# Tuning a minibinder against a RelE/ParE family toxin

The surface this binder covers lies near the toxin's N-terminus: a strand, the short turn after it, and a helical stretch that mixes charged and nonpolar side chains. The target is a type II toxin-antitoxin system RelE/ParE family toxin from Sphaerotilus, and the 67-residue minibinder meets it mainly with its third helix.

Target sequence: MHSIEFTREAAKALDKMPRNMRDLVMGKIEAVAGNPYAAHQNVTRLQGRPEFRLRVQDWRVIYRLLDDRVVMLVIKIGGRGQVYE

Starting binder: SDREVYRAARRLYNRARRNGVPARRLEVAARRLQAIVDASANDEDAVFSGNAMVLLRKIRDYIEDMQ

Here is the predicted structure of the unmutated complex.
């Protein structure tokens, strides 16, 4: 199981969500962290980048796996079309 | 240190979820986390301040549920 860390930007995005959506998004993040290299239907590795994208309804979570520290770093969270760069 | 405050708040929150704790203890932890978040608004350690913000929100939601 990876521990979960957040950038300030990702934390701000979570804070602005309605509570029920924040709980859902957090639950999906926790599920990935519990078994990060398993197949998750809602996770895609970004082509040519170390980041992954987790889809939760209309939300997209961009994260990295930092294996040397056993950390899932959540970098950005945004709506559809807003978080890929 | 701010990291010790953060870790203590995290342990308290986890204990609260398992067994309950007095609301006053959670309120103290929330105030200390808020001070960290406010002090780190221009902080180069964005990950530590992000973690503190998430934990603060979890604690505040939990306190609201106790009411």
């Amino acid at each position: 199981m990876h521990s979960i860390e957040f950038t300030r930007e990702a934390a701000k995005a979570l804070d602005k969500m309605p509570r029920n959506m924040r709980d859902l998004v957090m639950g999906k993040i926790e599920a990935v962290a519990g078994n990060p290299y398993a197949a998750h239907q809602n996770v895609t590795r970004l082509q040519g980048r170390p980041e992954f994208r987790l889809r939760v309804q209309d939300w997209r979570v961009i994260y990295r796996l930092l294996d040397d520290r056993v950390v899932m770093l959540v970098i950005k969270i945004g709506g559809r079309g807003q978080v890929y760069e | 240190s701010d990291r010790e405050v953060y870790r203590a708040a995290r342990r308290l929150y986890n204990r609260a979820r398992r067994n309950g704790v007095p609301a006053r203890r959670l309120e103290v932890a929330a105030r200390r986390l808020q001070a960290i978040v406010d002090a780190s608004a221009n902080d180069e350690d964005a990950v530590f301040s992000g973690n503190a913000m998430v934990l603060l929100r979890k604690i505040r939601d939990y306190i609201e549920d106790m009411q």

Every structure and binding effect here comes from a model, and none is an experimental result. All mutations are in the binder, and each mutant is made from and compared with the incumbent, the best design up to that point.

## Around the target's strand and Arg8

The first mutant is p.Val37Asp/p.Ala46Ile. Binder Val37, in helix 2, grazes target Arg8, while Ala46, in the following loop, brushes target Phe6, Thr7 and Arg8. Predicted affinity decreases sharply. The model finds no reliable placement for this mutant, so there are no new contacts to interpret. The added charge or the bulkier loop residue could be responsible.

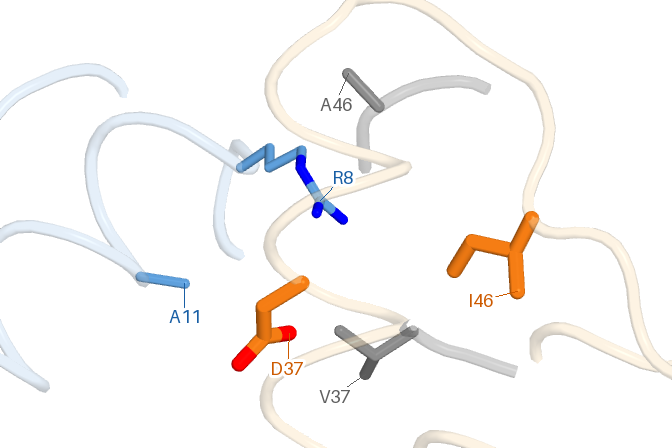
Binder p.Val37Asp/p.Ala46Ile, laid onto the earlier design's pose near target Arg8 and Ala11, with old side chains gray, new ones orange and target residues blue. Here and below, any dashes link polar atoms that lie close in one sampled model; the description keeps to bonds found in a majority of the models.

The mutant p.Val47Asn/p.Ser49Leu/p.Glu64Arg alters three sites in helix 3. Binder Val47 rests against target Glu5 and Leu73, Ser49 hydrogen-bonds to target Arg8, and Glu64 just reaches target Arg19. This is expected to be a much weaker binder. Asn47 only skims the target, Leu49 cannot make the hydrogen bond, and Arg64 finds no lasting partner. Lost packing at position 47 may contribute, but the effects cannot be separated.

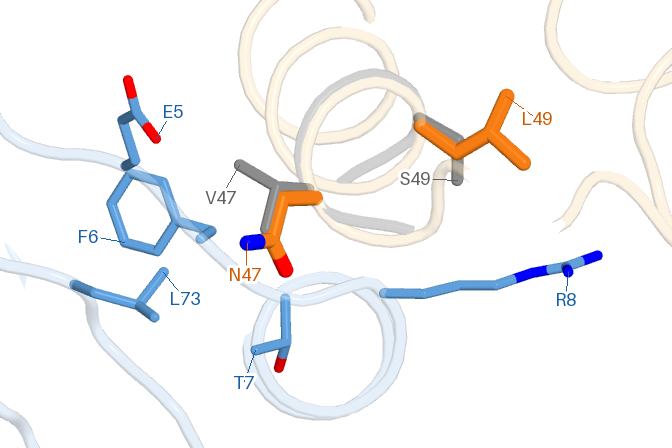
Binder p.Val47Asn/p.Ser49Leu with target Glu5, Phe6, Thr7, Arg8 and Leu73.

In p.Asn51Arg, the mutated binder residue is one that lies against target Glu5 and hydrogen-bonds to the backbone of target Phe6. The change is predicted to weaken binding greatly. Arg51 forms a salt bridge with Glu5, but the backbone bond disappears. An exposed ion pair on a long, flexible side chain is probably a poor trade for a short link to the strand.

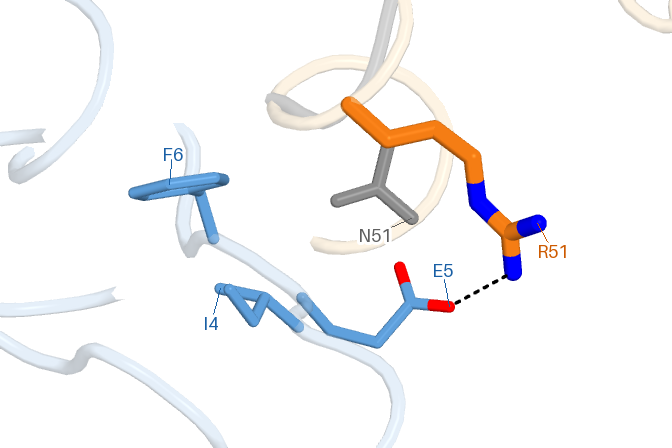
Binder p.Asn51Arg with target Ile4, Glu5 and Phe6.

Next comes p.Arg17Lys/p.Val37Ile/p.Asn51Thr. Binder Arg17, in helix 1, has no stable contact with the target, Val37 grazes target Arg8, and Asn51 bonds to the backbone of target Phe6. Predicted affinity increases, and this mutant becomes the incumbent.

Lys17 and Ile37 behave like their predecessors. Thr51 keeps the bond to Phe6 and adds one between the two backbones. Binder Ala46 and Ser49 also settle against target Arg8, and binder Val54 reaches target Met26. A short hydroxyl side chain may let the helix sit closer, though threonine's own share is not isolated.

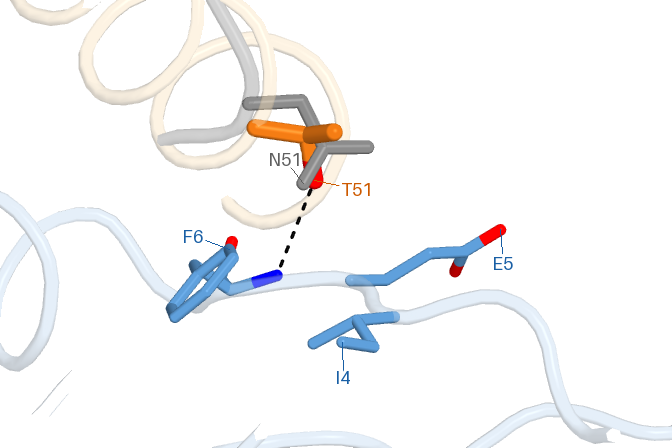
Binder p.Asn51Thr with target Ile4, Glu5 and Phe6.

The mutant p.Val47Asn/p.Thr51Ile changes both the binder valine lying against target Glu5 and Leu73 and the threonine bonded to target Phe6. A large decrease in predicted affinity follows. Asn47 makes only glancing contacts, and Ile51 leans on Glu5 with neither bond to Phe6. The recently gained packing against target Arg8 and Met26 also goes. Isoleucine is branched like threonine but has no hydroxyl, which may matter alongside the change at 47.

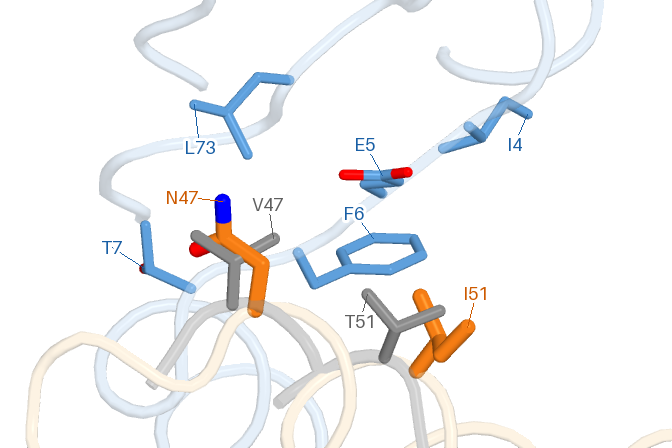
Binder p.Val47Asn/p.Thr51Ile with target Ile4, Glu5, Phe6, Thr7 and Leu73.

## Along the binder's third helix

In p.Val47Thr/p.Val54Phe, two binder valines change: Val47, against target Glu5 and Leu73, and Val54, nestled among target Phe6, Ala11 and Met26. The pair is expected to make a far weaker binder. Thr47 holds only Leu73, while Phe54 trades Ala11 for target Leu14. A salt bridge from binder Lys58 to target Glu30 is lost too. The ring may be too large for this hollow, although Thr47 could share the blame.

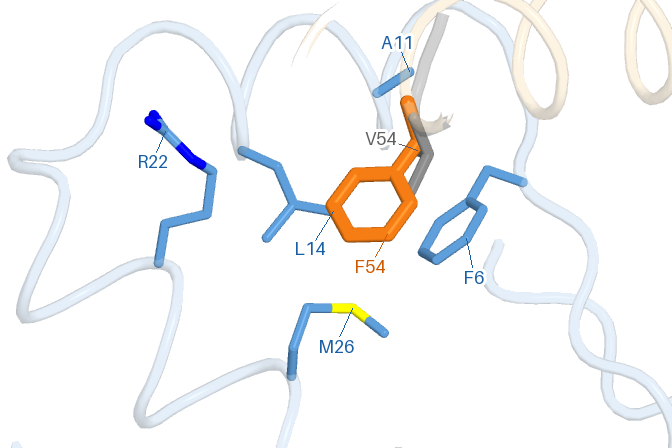
Binder p.Val54Phe with target Phe6, Ala11, Leu14, Arg22 and Met26.

The mutation p.Ser49Ala removes the hydroxyl from a binder residue that hydrogen-bonds to target Arg8 and lies against it. Predicted affinity is essentially unchanged, and the incumbent stays. Ala49 hardly reaches Arg8, and binder Ala46 loses its packing there. The hydrogen bond seems to be worth little, perhaps because water serves the arginine about as well.

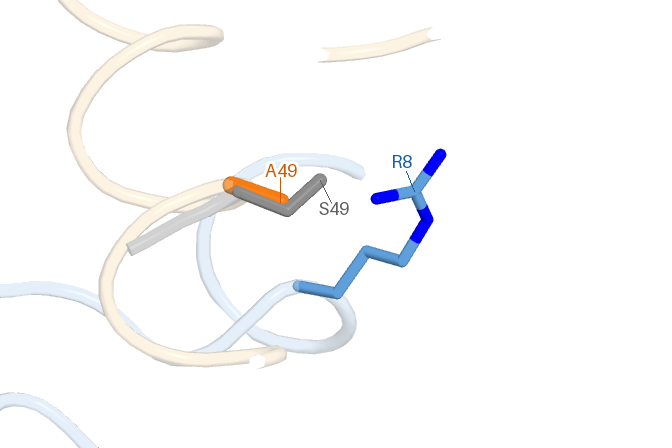
Binder p.Ser49Ala with target Arg8.

With p.Val47Ser, the binder side chain covering target Glu5 and Leu73 changes on its own. This is predicted to weaken binding. Ser47 keeps no lasting contact, and binder Ala46 slips off target Arg8. Serine is probably too small and polar to cover the leucine and the nonpolar stem of the glutamate.

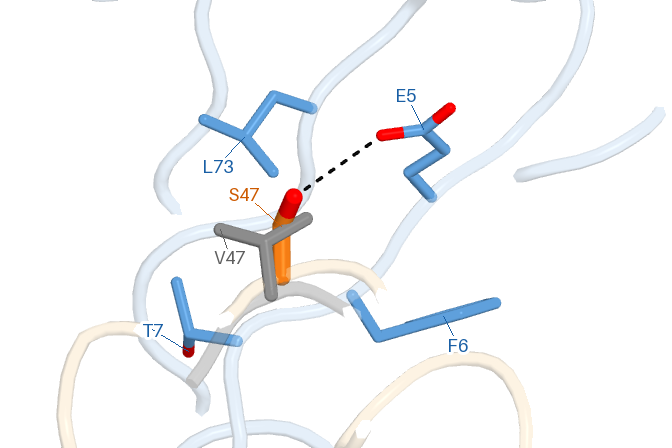
Binder p.Val47Ser with target Glu5, Phe6, Thr7 and Leu73.

In p.Ser40Val/p.Arg57Lys/p.Glu64Arg, binder Ser40 of helix 2 starts out just touching target Arg8. Arg57 pairs with target Asp15 and lies along target Arg22, while Glu64 forms a salt bridge with target Arg19 in this incumbent. Predicted affinity decreases steeply. Val40 stays marginal and Lys57 keeps the Asp15 bridge, but Arg64 now puts a positive charge beside Arg19. Binder Asp61 loses its bridge to Arg19, and binder Val54 leaves target Met26. Repulsion is a plausible contributor, as is the lysine.

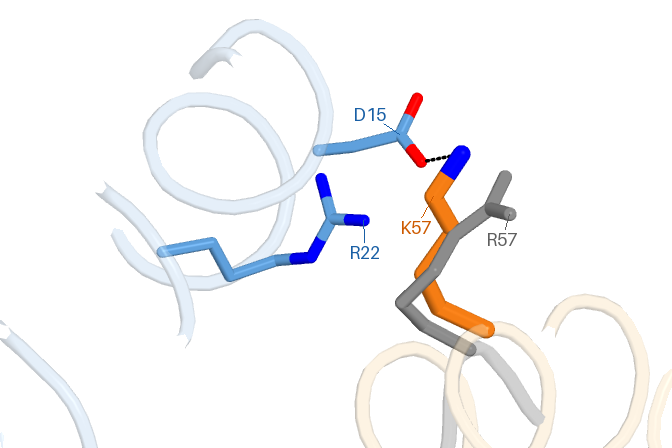
Binder p.Arg57Lys with target Asp15 and Arg22.

The single mutation p.Val54Met lengthens the binder side chain that sits among target Phe6, Ala11 and Met26. The result is expected to be a much weaker binder. Met54 touches Phe6, Ala11 and target Leu14 but loses Met26, and binder Ala46 comes off target Arg8. Together with the phenylalanine mutant, this suggests that the hollow suits a compact side chain and that being hydrophobic is not enough.

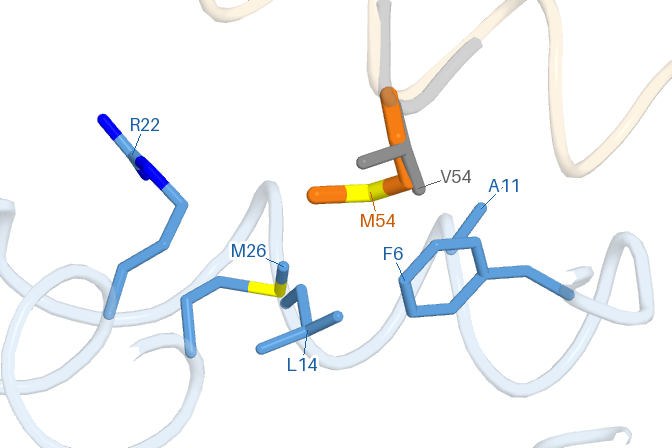
Binder p.Val54Met with target Phe6, Ala11, Leu14, Arg22 and Met26.

## Binder position 57 and the turns before it

The mutant p.Ile37Val/p.Thr51Asn/p.Arg57Gln restores two starting residues and removes a charge. Binder Ile37 grazes target Arg8, Thr51 bonds to the backbone of target Phe6, and Arg57 pairs with target Asp15 beside Arg22. Predicted affinity decreases. Val37 gains a hydrogen bond to Arg8 through its backbone, but Asn51 lacks the backbone-to-backbone link, and Gln57 lies against Arg22 without a salt bridge. Packing against target Arg8 and Leu73 also loosens. Any of these losses could outweigh the gain.

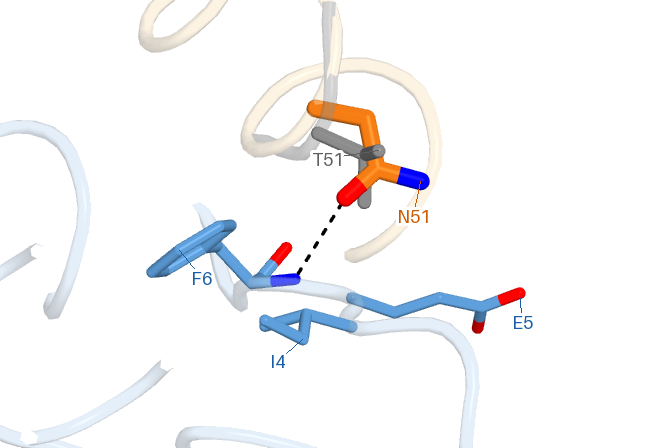
Binder p.Thr51Asn with target Ile4, Glu5 and Phe6.

Two conservative swaps make up p.Val47Ile/p.Arg57Lys, at the binder valine against target Glu5 and Leu73 and the arginine between target Asp15 and Arg22. They are predicted to weaken binding severely. Both new residues keep the same partners, and only the contact from binder Val54 to target Met26 vanishes, which hardly explains so large an effect. Both Lys57 mutants lose that contact and fare badly, hinting that arginine's flat guanidinium group matters, but neither tests lysine alone.

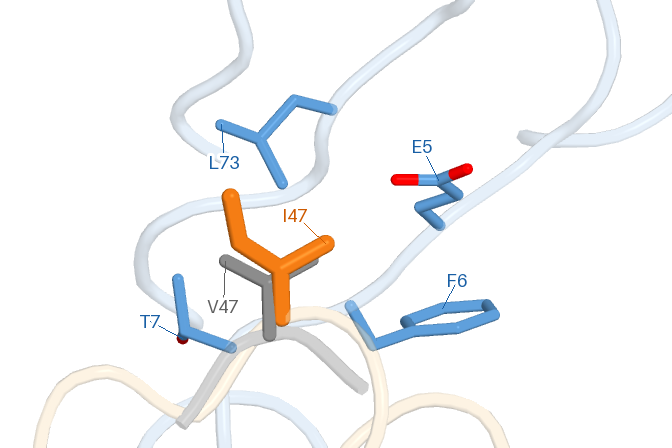
Binder p.Val47Ile with target Glu5, Phe6, Thr7 and Leu73.

In p.Met53Glu/p.Arg57Glu, acids replace binder Met53, which spans target Arg8, Ala11 and Lys12, and Arg57, the partner of target Asp15. Predicted affinity decreases drastically. The binder adopts a different pose, with Glu53 lacking a stable partner and Glu57 against target Tyr84. In the old pose, a likely problem is that one acid would face Asp15 while the other would put a charge over nonpolar Ala11.

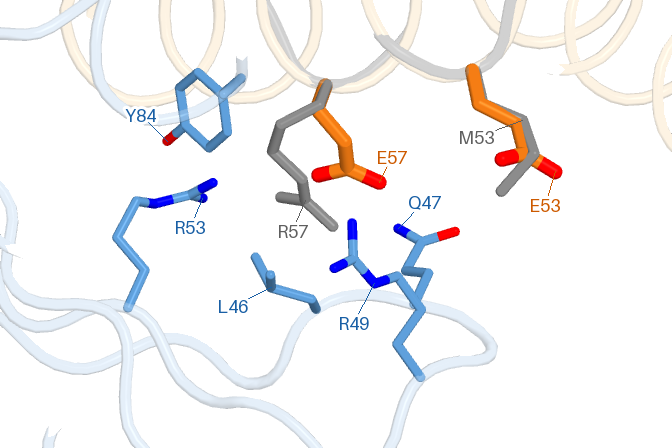
Binder p.Met53Glu/p.Arg57Glu, with the old binder laid onto the new pose near target Leu46, Gln47, Arg49, Arg53 and Tyr84.

## The rim of the interface

The mutant p.Ala46Ser/p.Lys58Gly touches the binder's loop and helix 3. Ala46 lies against target Arg8 and shares a backbone hydrogen bond with it, while Lys58 forms a salt bridge with target Glu30. This is expected to be a stronger binder, and it takes over as incumbent. Yet Ser46 only brushes target Phe6 and Arg8, and Gly58 makes no stable contact. The contacts do not explain the gain, particularly as glycine usually destabilizes a helix.

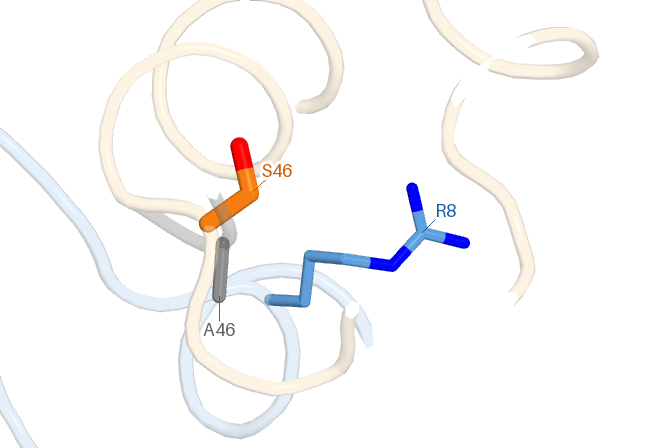
Binder p.Ala46Ser with target Arg8.

The mutation p.Gly58Leu gives a side chain to a binder position that now has no lasting contact with the target. It is predicted to strengthen binding, and Leu58 is carried forward. The leucine settles against target Met26, probably extending the nonpolar patch around binder Val54. It also favors a helix far more than glycine does, which may help.

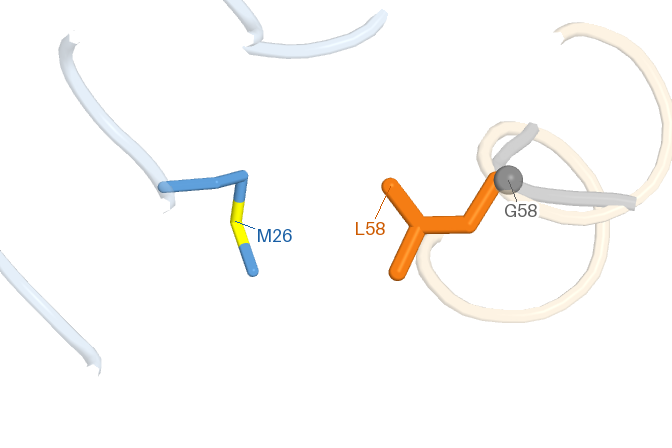
Binder p.Gly58Leu with target Met26.

With p.Arg10Trp, a large aromatic replaces a residue in the binder's first helix that has no steady partner on the target. Predicted affinity decreases substantially. Trp10 nonetheless lies against target Ile4, Phe6 and Met26 and hydrogen-bonds to the Ile4 backbone, while binder Tyr6 engages target Glu5. Meanwhile, binder Met53 loses target Lys12, and binder Arg3 approaches the like charge of target Arg69. The ring may disturb the seating of helix 3, so added contacts need not mean a better fit.

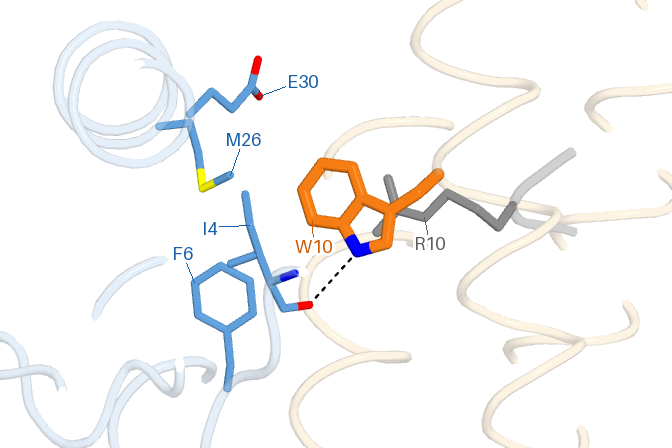
Binder p.Arg10Trp with target Ile4, Phe6, Met26 and Glu30.

In p.Ile37Leu/p.Ser46Asn/p.Asp61Thr, binder Ile37 and Ser46 begin at the fringe of target Arg8, while Asp61 bridges target Arg19 and Arg22 close to target Asp23. Predicted affinity holds about level, so the incumbent remains.

Leu37 loses touch, Thr61 gives up the bridges, and Asn46 lies against target Thr7 and Arg8, bonding to the Arg8 backbone. Binder Asp43 picks up Arg8 as binder Glu44 releases it and target Lys12, and binder Leu58 leaves target Met26. Gains and losses may cancel, helped by relief of the repulsion from Asp23.

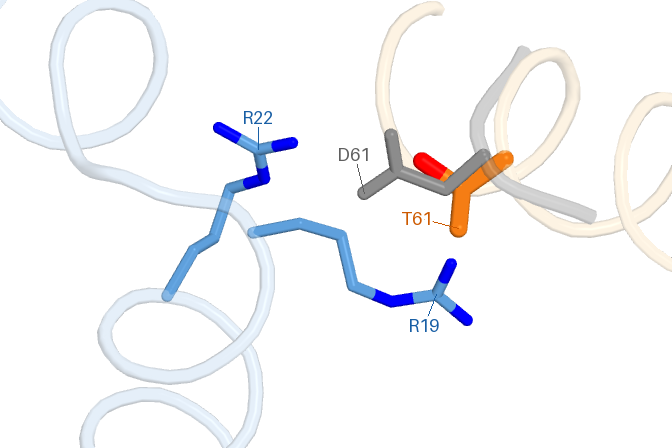
Binder p.Asp61Thr with target Arg19 and Arg22.

## What the toxin's surface wants

The best design overall carries p.Arg17Lys/p.Val37Ile/p.Ala46Ser/p.Asn51Thr/p.Lys58Leu. It is expected to be a much stronger binder than the starting design, and its interface is modelled with confidence.

Final binder: SDREVYRAARRLYNRAKRNGVPARRLEVAARRLQAIIDASANDEDSVFSGTAMVLLRLIRDYIEDMQ

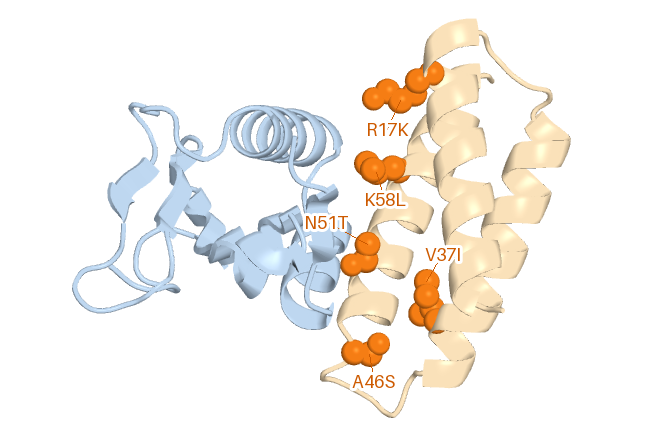
The whole final complex, with the target pale blue, the binder pale orange and side chains that differ from the start as orange spheres.

The predictions favor a closely seated third helix. On the binder, that means valine at 47 against target Glu5 and Leu73, and a short hydrogen-bonding residue at 51, preferably threonine, against the backbone of target Phe6. They favor compact Val54 among target Phe6, Ala11, Leu14 and Met26, with Leu58 adding cover for Met26. Binder Met53 across target Arg8, Ala11 and Lys12 and binder Arg57 opposite target Asp15 look worth keeping, though neither is tested alone.

At the rim, binder Glu44 pairs with target Arg8 and Lys12, Asp61 with target Arg19 and Arg22, and Asp65 with Arg19. Some polar contacts appear negotiable, since those of binder Ser49, Lys58 and Asp61 can each be lost in a mutant with no drop in predicted affinity.

The predictions disfavor a small polar residue at binder position 47, arginine at 51, larger side chains at 54 and tryptophan at 10. With less certainty, they also argue against acids at 53 and 57, lysine at 57, and a positive charge at 64 facing target Arg19.